# How a nanobody meets a bacterial heavy-metal-associated domain

## The target and its site

What is the target? It is a heavy-metal-associated domain-containing protein from Bacteria, and the sequence used here may be one domain of it. Such domains typically bind metal ions through a pair of cysteines.

Target sequence: MKKINIEVGGMTCEHCVARVTKFVKNVKGVVDVNTSLKENKSYIEANDDVSVDSIKSAIEDAGYKPGKYEIK

The binder is a nanobody, a single antibody domain that reaches its target mainly through three loops, CDR1 to CDR3.

Starting binder sequence: EVQLQESGGGLVQAGGSLRLSCAASGRTFSIRAMGWFRQAPGKEREFVAEIFVKSGITYYADSVKGRFTISRDNAKNTVYLQMNSLKPEDTAVYYCAAMDKSSPVYKYWGQGTQVTVSS

Predicted structure:
């Protein structure tokens, strides 16, 4: 289990947050997602085999811009 | 350019069902998502439901969750809104909308179809 914290650009409302949250949660191996509009970030818990690239792709598919990330 | 044509609106009694259709034409390969919005007299246009083309991921306004279902026929570039357990509060002009891949904003809009739910 690992934690990925990633910036998400382009979110302007709670509907944006809901889209990002649902897209990221749909990535296989993602366990939990908490997306913050105030921080422009998404906080992700995922299995160790989940790549940051798959998270970035989900954010892009929702229409938003993935940015800097940390893996903890 | 994307053109959208709604159909399926009408008059229905409370508790009844209707199915709206929206056919997309033009540059349909560029569509990221399609959705439904509605506007009742004297009110602002509000979001109802959306479906993302690639993933099939859907979203619903709280007021319609569990009663309405959005679906898509990829072969026909058509989305549907199945509206069950209709209430007088659902009375509105329903607009189909499309979002292309350039932004997360709905740019293309249909002409609207009237749905009237009588008590």
């Amino acid at each position: 289990m690992k934690k990925i914290n990633i910036e998400v650009g382009g979110m302007t409302c709670e509907h944006c947050v809901a889209r990002v949250t649902k897209f990221v949660k749909n990535v296989k191996g993602v366990v939990d997602v908490n997306t913050s509009l105030k921080e422009n970030k998404s906080y992700i818990e995922a299995n160790d085999d989940v790549s940051v690239d798959s998270i970035k792709s989900a954010i892009e598919d929702a229409g938003y811009k993935p940015g800097k990330y940390e893996i903890k | 350019e994307v053109q959208l044509q709604e159909s399926g609106g009408g008059l229905v009694q409370a508790g009844g069902s209707l199915r709206l259709s929206c056919a997309a034409s033009g540059r349909t390969f560029s569509i990221r998502a399609m959705g439904w919005f509605r506007q009742a007299p004297g009110k602002e246009r509000e979001f109802v439901a959306e479906i993302f083309v690639k993933s099939g991921i859907t979203y619903y306004a709280d007021s319609v969750k569990g009663r309405f279902t959005i679906s898509r026929d990829n072969a026909k570039n058509t989305v549907y809104l199945q509206m069950n357990s209709l209430k007088p509060e659902d009375t509105a002009v329903y607009y189909c909308a499309a979002m292309d891949k350039s932004s997360p904003v709905y740019k293309y809009w249909g002409q609207g179809t009237q749905v009237t739910v009588s008590s």

Where does the binder sit? It covers the target's helical residues H15, A18, R19, K22, F23 and N26, then E60, D61 and A62, and the loop residues G63 and Y64. In the starting binder, CDR2 does most of the work: E50 pairs with R19, K54 pairs with D61, and F52, I57 and Y59 supply packing. R32 in CDR1 and P104 in CDR3 reach the G63–Y64 end, while framework residue F47 rests on H15.

Are these effects measured? No: structures and outcomes alike are computed, so every binding effect below is a prediction drawn from modeled structures, and real binding remains unknown.

## Around R19 and A62

What follows from two swaps, F to R at position 52 and P to W at position 104? F52 in CDR2 packs against the target's R19, F23 and A62; P104 in CDR3 packs on Y64 and bonds to R19 through its own backbone. The pair is predicted to destabilize the complex strongly. The model gives no reliable placement for either new residue. An arginine at 52 may suffer from facing R19, a like charge, but the two swaps cannot be separated.

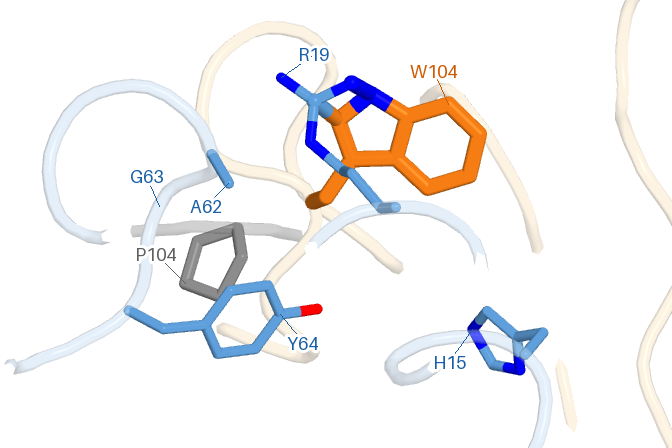
Close-up of the P104W swap with target residues H15, R19, A62, G63 and Y64; the old side chain is gray, the new one orange and the target blue. Only one of the repeated predictions is pictured each time, with dashes for its possible hydrogen bonds; a bond that most other predictions lack is treated as absent in the text.

And if position 52 alone goes from F to K? The parent sequence is still the starting one, with F52 against R19, F23 and A62. This single swap, too, is predicted to destabilize the complex by a large margin. Its contacts cannot be read with confidence, though a flexible, charged chain is probably a poor substitute for an aromatic ring here.

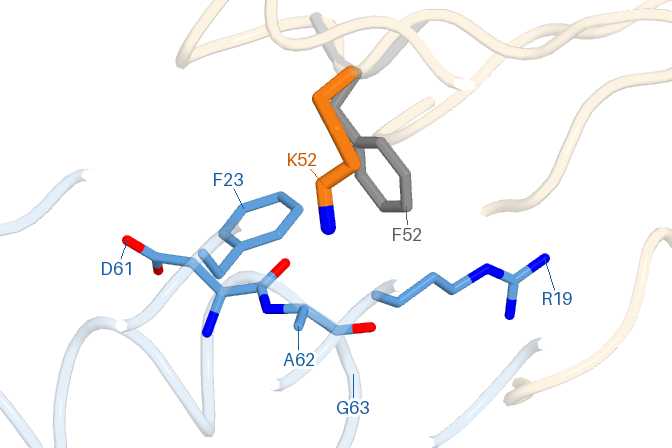
Close-up of F52K, laid onto the earlier design's pose, with target residues R19, F23, D61, A62 and G63.

What do R to L at position 32 and E to N at position 50 do together? R32 packs on G63, while E50 hydrogen-bonds to H15 and forms a salt bridge with R19. A strong destabilization of the complex is predicted, again without a dependable pose. Asparagine carries no charge to pair with R19, which may contribute, but the leucine could matter as much.

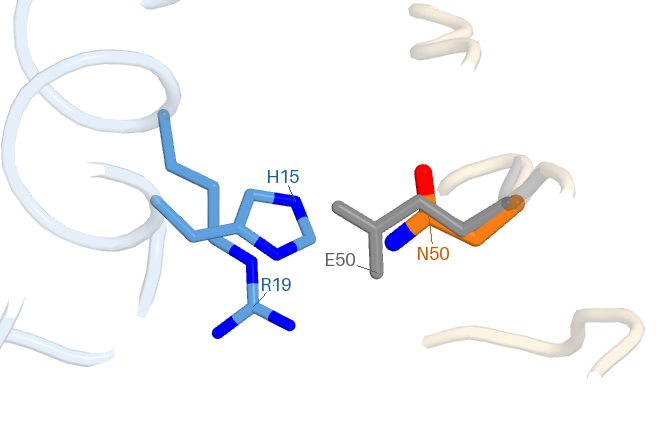
Close-up of E50N, laid onto the earlier design's pose, with target residues H15 and R19.

How does the complex respond to F to Y at position 52 with Y to Q at position 59? F52 has the contacts described above; Y59 packs on A18 and K22, and its side chain bonds to the backbone of A18. The variant is predicted to stabilize the complex, so Y52 and Q59 both enter the parent sequence. Y52 keeps F23 and A62 and adds a side-chain hydrogen bond to the backbone of A62, while Q59 packs on A18, R19 and K22. The tyrosine's added polar group plausibly helps, though the gain belongs to the pair.

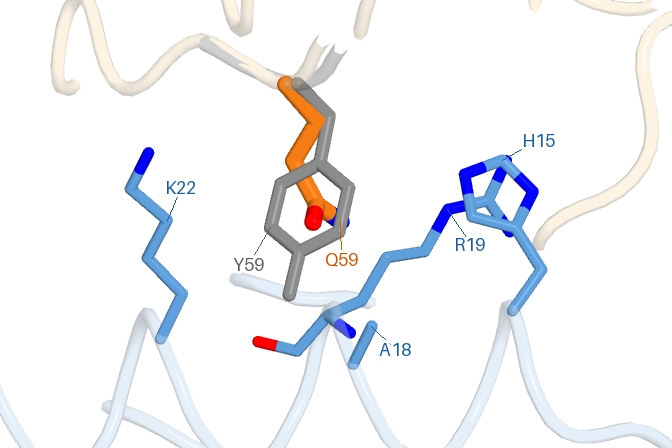
Close-up of Y59Q with target residues H15, A18, R19 and K22.

## From the G63 loop to the K22 face

What if R32 becomes K and S55 becomes N? R32 packs on G63, and S55 in CDR2 only grazes F23. Together they are predicted to destabilize the complex strongly. No pose is clear enough to show why, and the pairing hides which swap is responsible.

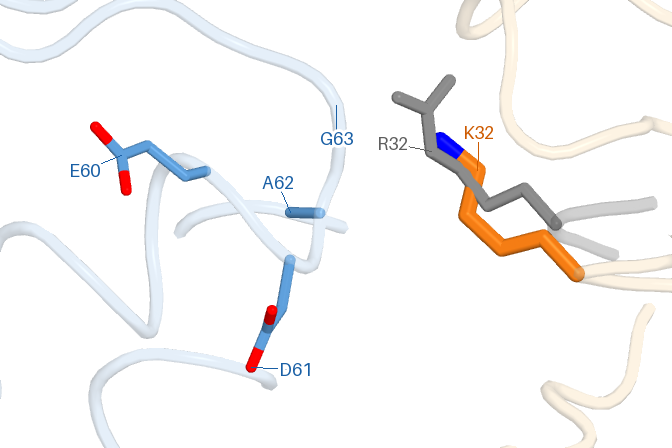
Close-up of R32K with target residues E60, D61, A62 and G63.

What about R to N at position 32 and Y to W at position 52? The first residue packs on G63; the second packs on F23 and A62 and bonds to the backbone of A62. The prediction is a large destabilization of the complex, with the new contacts unresolved. Tryptophan is bulkier than tyrosine and may fit less well, but asparagine also removes the charge at 32.

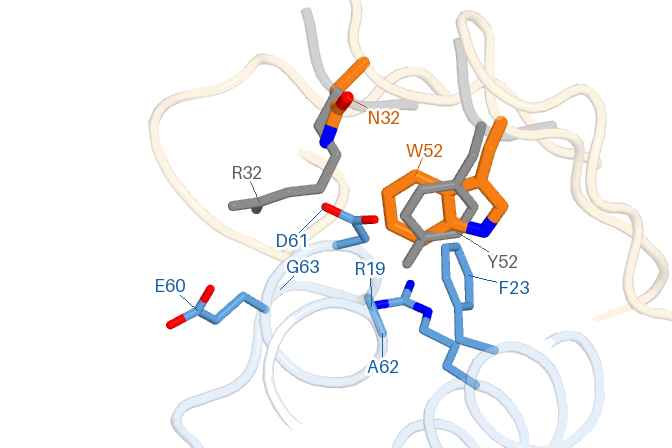
Close-up of Y52W and R32N with target residues R19, F23, E60, D61, A62 and G63.

Does the picture differ when R32 goes to K alongside M to I at position 99? R32 rests on G63, and M99 in CDR3 makes only slight contact with R19. This variant is likewise predicted to destabilize the complex severely. The model does not settle on a pose, so the contacts offer no explanation.

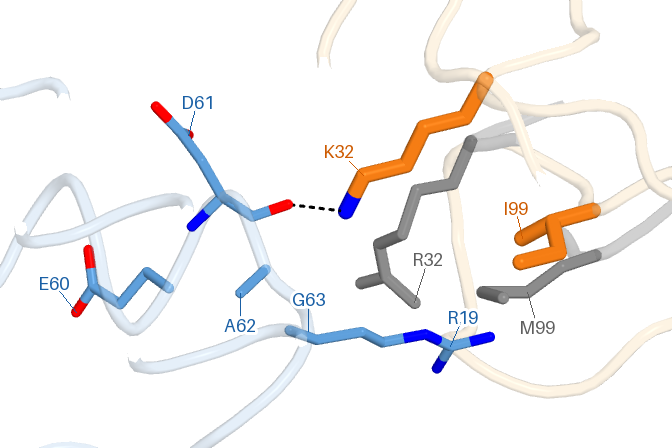
Close-up of R32K and M99I with target residues R19, E60, D61, A62 and G63.

What comes of E to K at position 50 and I to L at position 57? In this parent sequence E50 forms a salt bridge with R19, and I57 packs on K22, F23 and N26. The complex is predicted to be strongly destabilized, its new contacts uncertain. Lysine replaces an attraction to R19 with a likely repulsion; the part played by leucine is unknown.

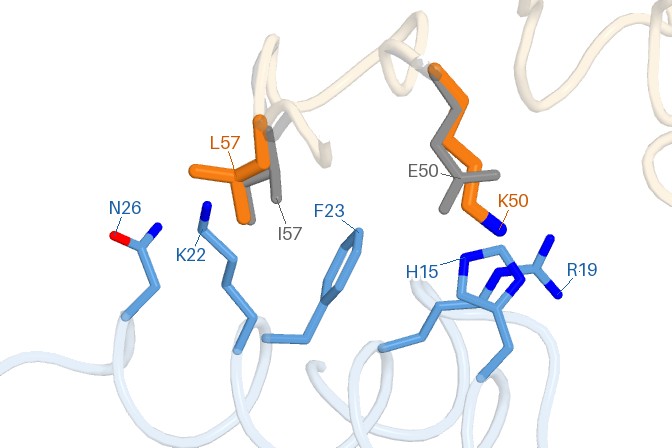
Close-up of I57L and E50K, laid onto the earlier design's pose, with target residues H15, R19, K22, F23 and N26.

And Y to F at position 52 with M to W at position 99? Y52 packs on F23 and A62 and bonds to the backbone of A62; M99 lightly meets R19. The two are predicted to destabilize the complex by a wide margin, with no trustworthy pose. Phenylalanine cannot make the tyrosine's hydrogen bond, but the bulky W99 may be equally to blame.

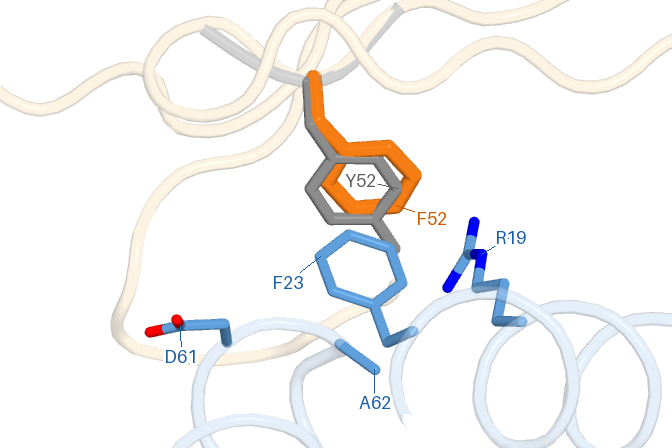
Close-up of Y52F with target residues R19, F23, D61 and A62.

## The F23 side and the helix surface

What do S to N at position 55 and V to T at position 105 bring? S55 only brushes F23, and V105 in CDR3 has no steady target contact. The variant is predicted to stabilize the complex, and N55 and T105 join the parent sequence. N55 now packs on F23, and K54 packs on D61 and regains its salt bridge there. T105 still touches nothing steadily, so the larger side chain at 55 is the likelier contributor, though no variant isolates it.

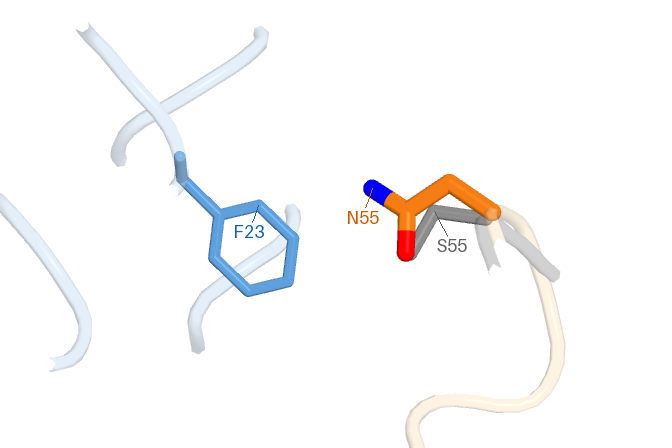
Close-up of S55N with target residue F23.

What happens with R to Y at position 32 and Q to Y at position 59? R32 packs on G63, and Q59 on A18 and K22. A strongly destabilized complex is predicted. Without a clear pose, the contacts do not explain it, and the effect cannot be assigned to one tyrosine.

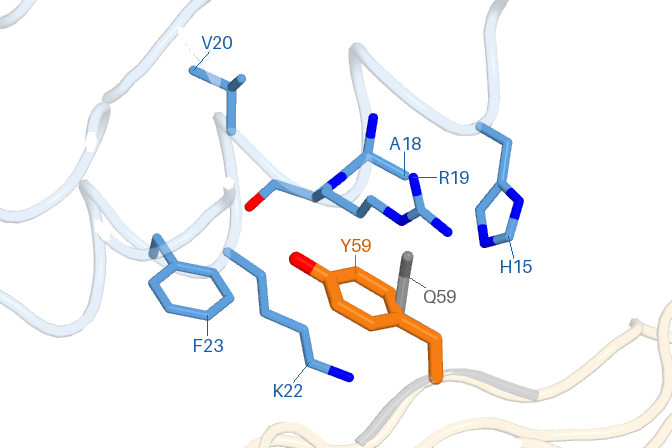
Close-up of Q59Y, laid onto the earlier design's pose, with target residues H15, A18, R19, V20, K22 and F23.

And Q to F at position 59, on its own? Q59 packs on A18 and K22. This swap is predicted to stabilize the complex, and F59 is carried forward. It packs on H15, A18, R19, K22 and F23, a broader reach that probably reflects the ring's larger nonpolar surface.

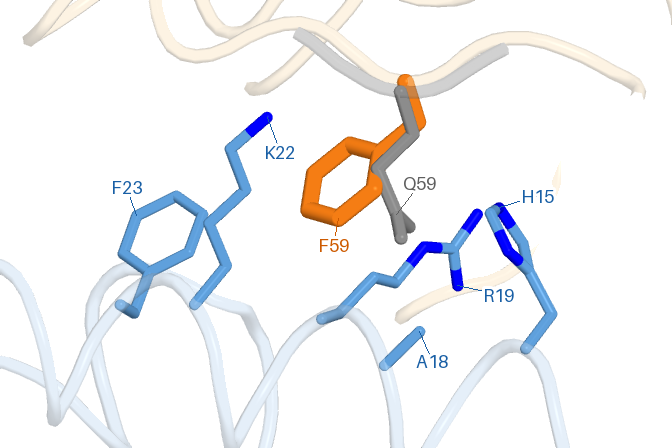
Close-up of Q59F with target residues H15, A18, R19, K22 and F23.

What does R to K at position 32 do alone? R32 packs on G63. The swap is predicted to destabilize the complex strongly. K32 makes only faint contact with E60, D61 and G63; E50 gains packing on H15, but P104 loses its packing on G63. Since lysine keeps the positive charge, arginine's larger head group probably matters too.

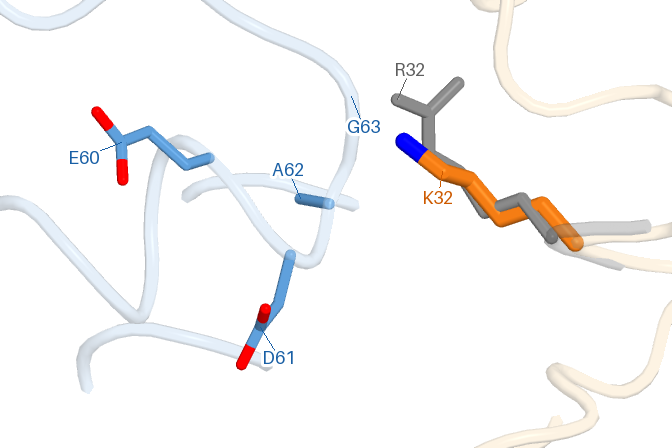
Close-up of R32K alone with target residues E60, D61, A62 and G63.

How do N to S at position 55 and F to Y at position 59 fare? N55 packs on F23, and F59 spans H15, A18, R19, K22 and F23. Together they are predicted to destabilize the complex, though less drastically than the lysine at 32. S55 only skims F23, Y59 keeps just H15 and A18, and K54 no longer packs on D61. Reduced packing is the likely reason, shared between the swaps.

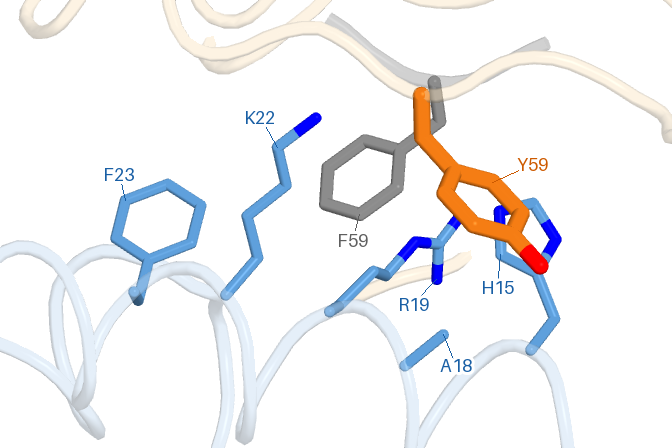
Close-up of F59Y with target residues H15, A18, R19, K22 and F23.

What if N55 becomes Y instead? N55 packs on F23. The swap is predicted to leave the complex's stability about unchanged, and the parent sequence keeps N55. Y55 lightly touches F23, N26 and D61; E50 gains packing on H15 and Y52 on R19, while F59 loses F23. These gains and losses may roughly cancel.

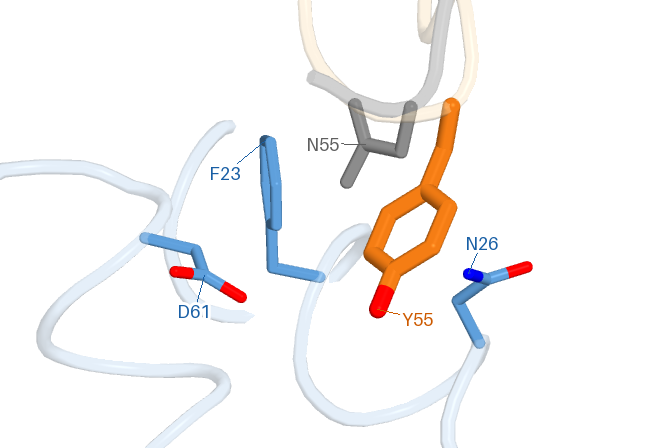
Close-up of N55Y with target residues F23, N26 and D61.

## Across the whole face

What do R to K at position 32 and Y to F at position 106 do? R32 packs on G63; Y106 in CDR3 slightly touches R19. The pair is predicted to destabilize the complex strongly. K32 makes weak contact with D61, A62 and G63, F106 touches R19 as lightly as before, and Y52 loses both its packing and its hydrogen bond at A62. Lysine's smaller head group may again be a poor match, but F106 is not cleared.

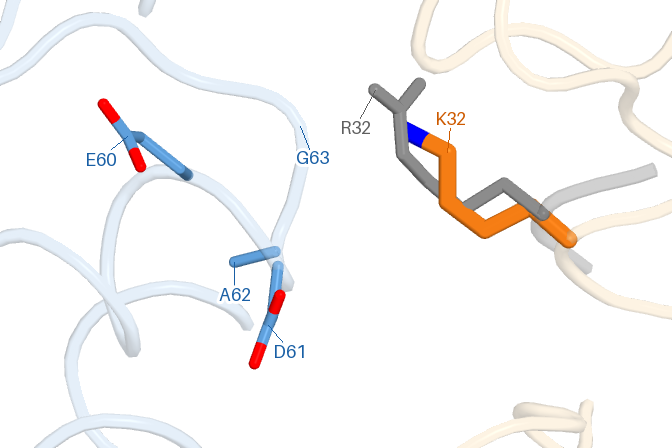
Close-up of R32K, from the variant that also carries Y106F, with target residues E60, D61, A62 and G63.

What if Y52 alone becomes Q? Y52 packs on F23 and A62 and bonds to the backbone of A62. This swap is predicted to destabilize the complex by a large amount. Q52 retains only F23. R32 gains a hydrogen bond to the backbone of D61 but loses its packing on G63, E50 loses its bond to H15, and F59 loses F23. A polar chain without a ring likely packs too little here.

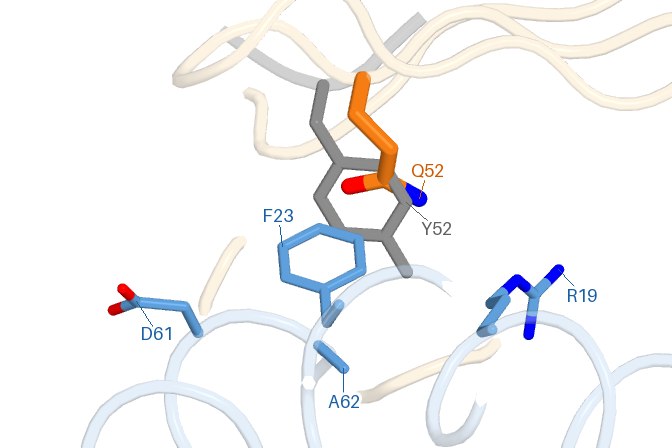
Close-up of Y52Q with target residues R19, F23, D61 and A62.

What about K to R at position 54 and F to V at position 59? K54 packs on D61 and forms a salt bridge with it; F59 covers its five helix residues. Strong destabilization of the complex is predicted. R54 keeps the salt bridge but not the packing, and V59 reaches only R19 and K22. R32 also loses G63, and Y52 loses A62. Valine's smaller surface is a likely factor, though R54 may add to the loss.

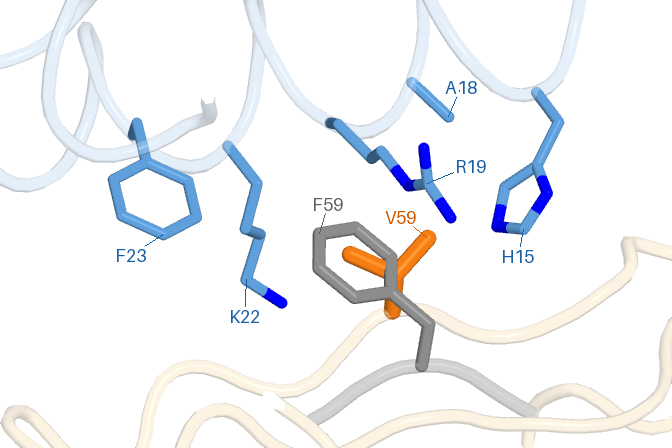
Close-up of F59V with target residues H15, A18, R19, K22 and F23.

And Y to F at position 52 with P to N at position 104? Y52 has its contacts at F23 and A62; P104 bonds to R19 through its backbone and packs on G63 and Y64. The variant is predicted to destabilize the complex, though not as heavily as the previous one. F52 packs on R19, F23 and A62 without the hydrogen bond. N104 packs on G63 and bonds to its backbone, but loses R19 and Y64. R32 gains bonds to the backbones of E60 and D61. Those additions apparently do not repay what is lost, and the swaps share the result.

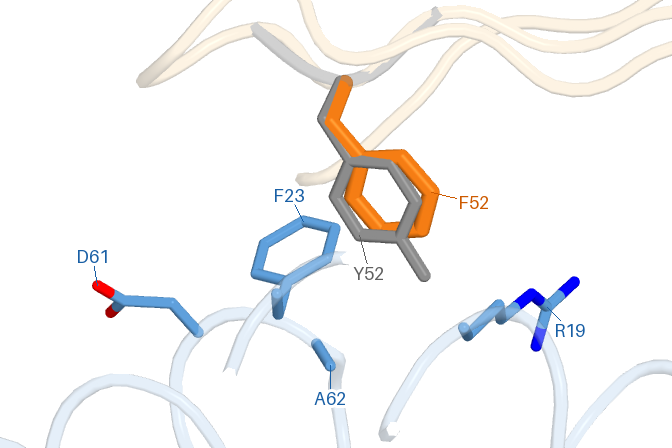
Close-up of Y52F, from the variant that also carries P104N, with target residues R19, F23, D61 and A62.

Which sequence comes out best overall? It is the parent sequence carrying Y52, N55, F59 and T105, predicted to be far more stable in complex than the starting design, with a confidently modeled interface.

Final binder sequence: EVQLQESGGGLVQAGGSLRLSCAASGRTFSIRAMGWFRQAPGKEREFVAEIYVKNGITFYADSVKGRFTISRDNAKNTVYLQMNSLKPEDTAVYYCAAMDKSSPTYKYWGQGTQVTVSS

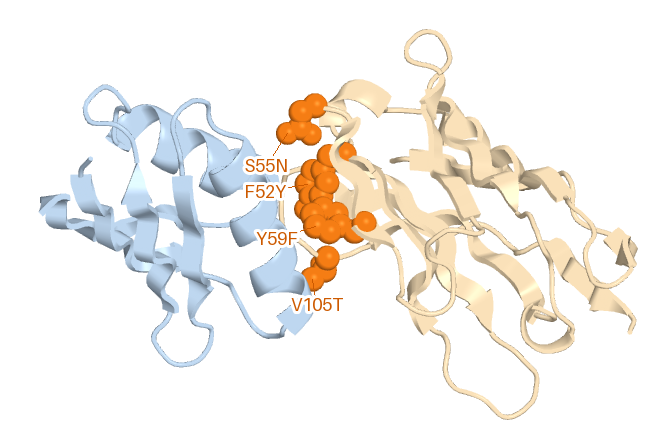
The whole final complex, with the target pale blue, the binder pale orange, and the side chains that differ from the start as orange spheres.

## What this target wants from a binder

Which positions carry the interface? The predictions favor arginine at 32, beside G63. Every replacement tried there goes with a large loss, although only lysine is tested alone. Position 52 favors an aromatic residue over F23 and A62: lysine and glutamine each fail alone in the predictions. Tyrosine, which can also bond to A62's backbone, looks better than phenylalanine, but only in paired swaps.

What does the helix from H15 to F23 ask for? At 59, a broad nonpolar ring: phenylalanine improves on glutamine by itself, while tyrosine and valine do worse in company with other swaps. At 50, an acid suits R19, and the losses with asparagine or lysine fit that, though both are paired.

Where is there room, and where is there doubt? Position 55 seems tolerant, with asparagine and tyrosine about equal. Keeping K54 against D61, I57 against K22, F23 and N26, and P104 near R19 and the G63–Y64 loop is the cautious choice, since swaps at these positions are tested only in pairs. F47 and T58 also make contacts but are never varied.

What is best avoided? The predictions advise against positive charge at 50 or 52, near R19, against losing the ring at 52, and against trading R32 even for the similarly charged lysine.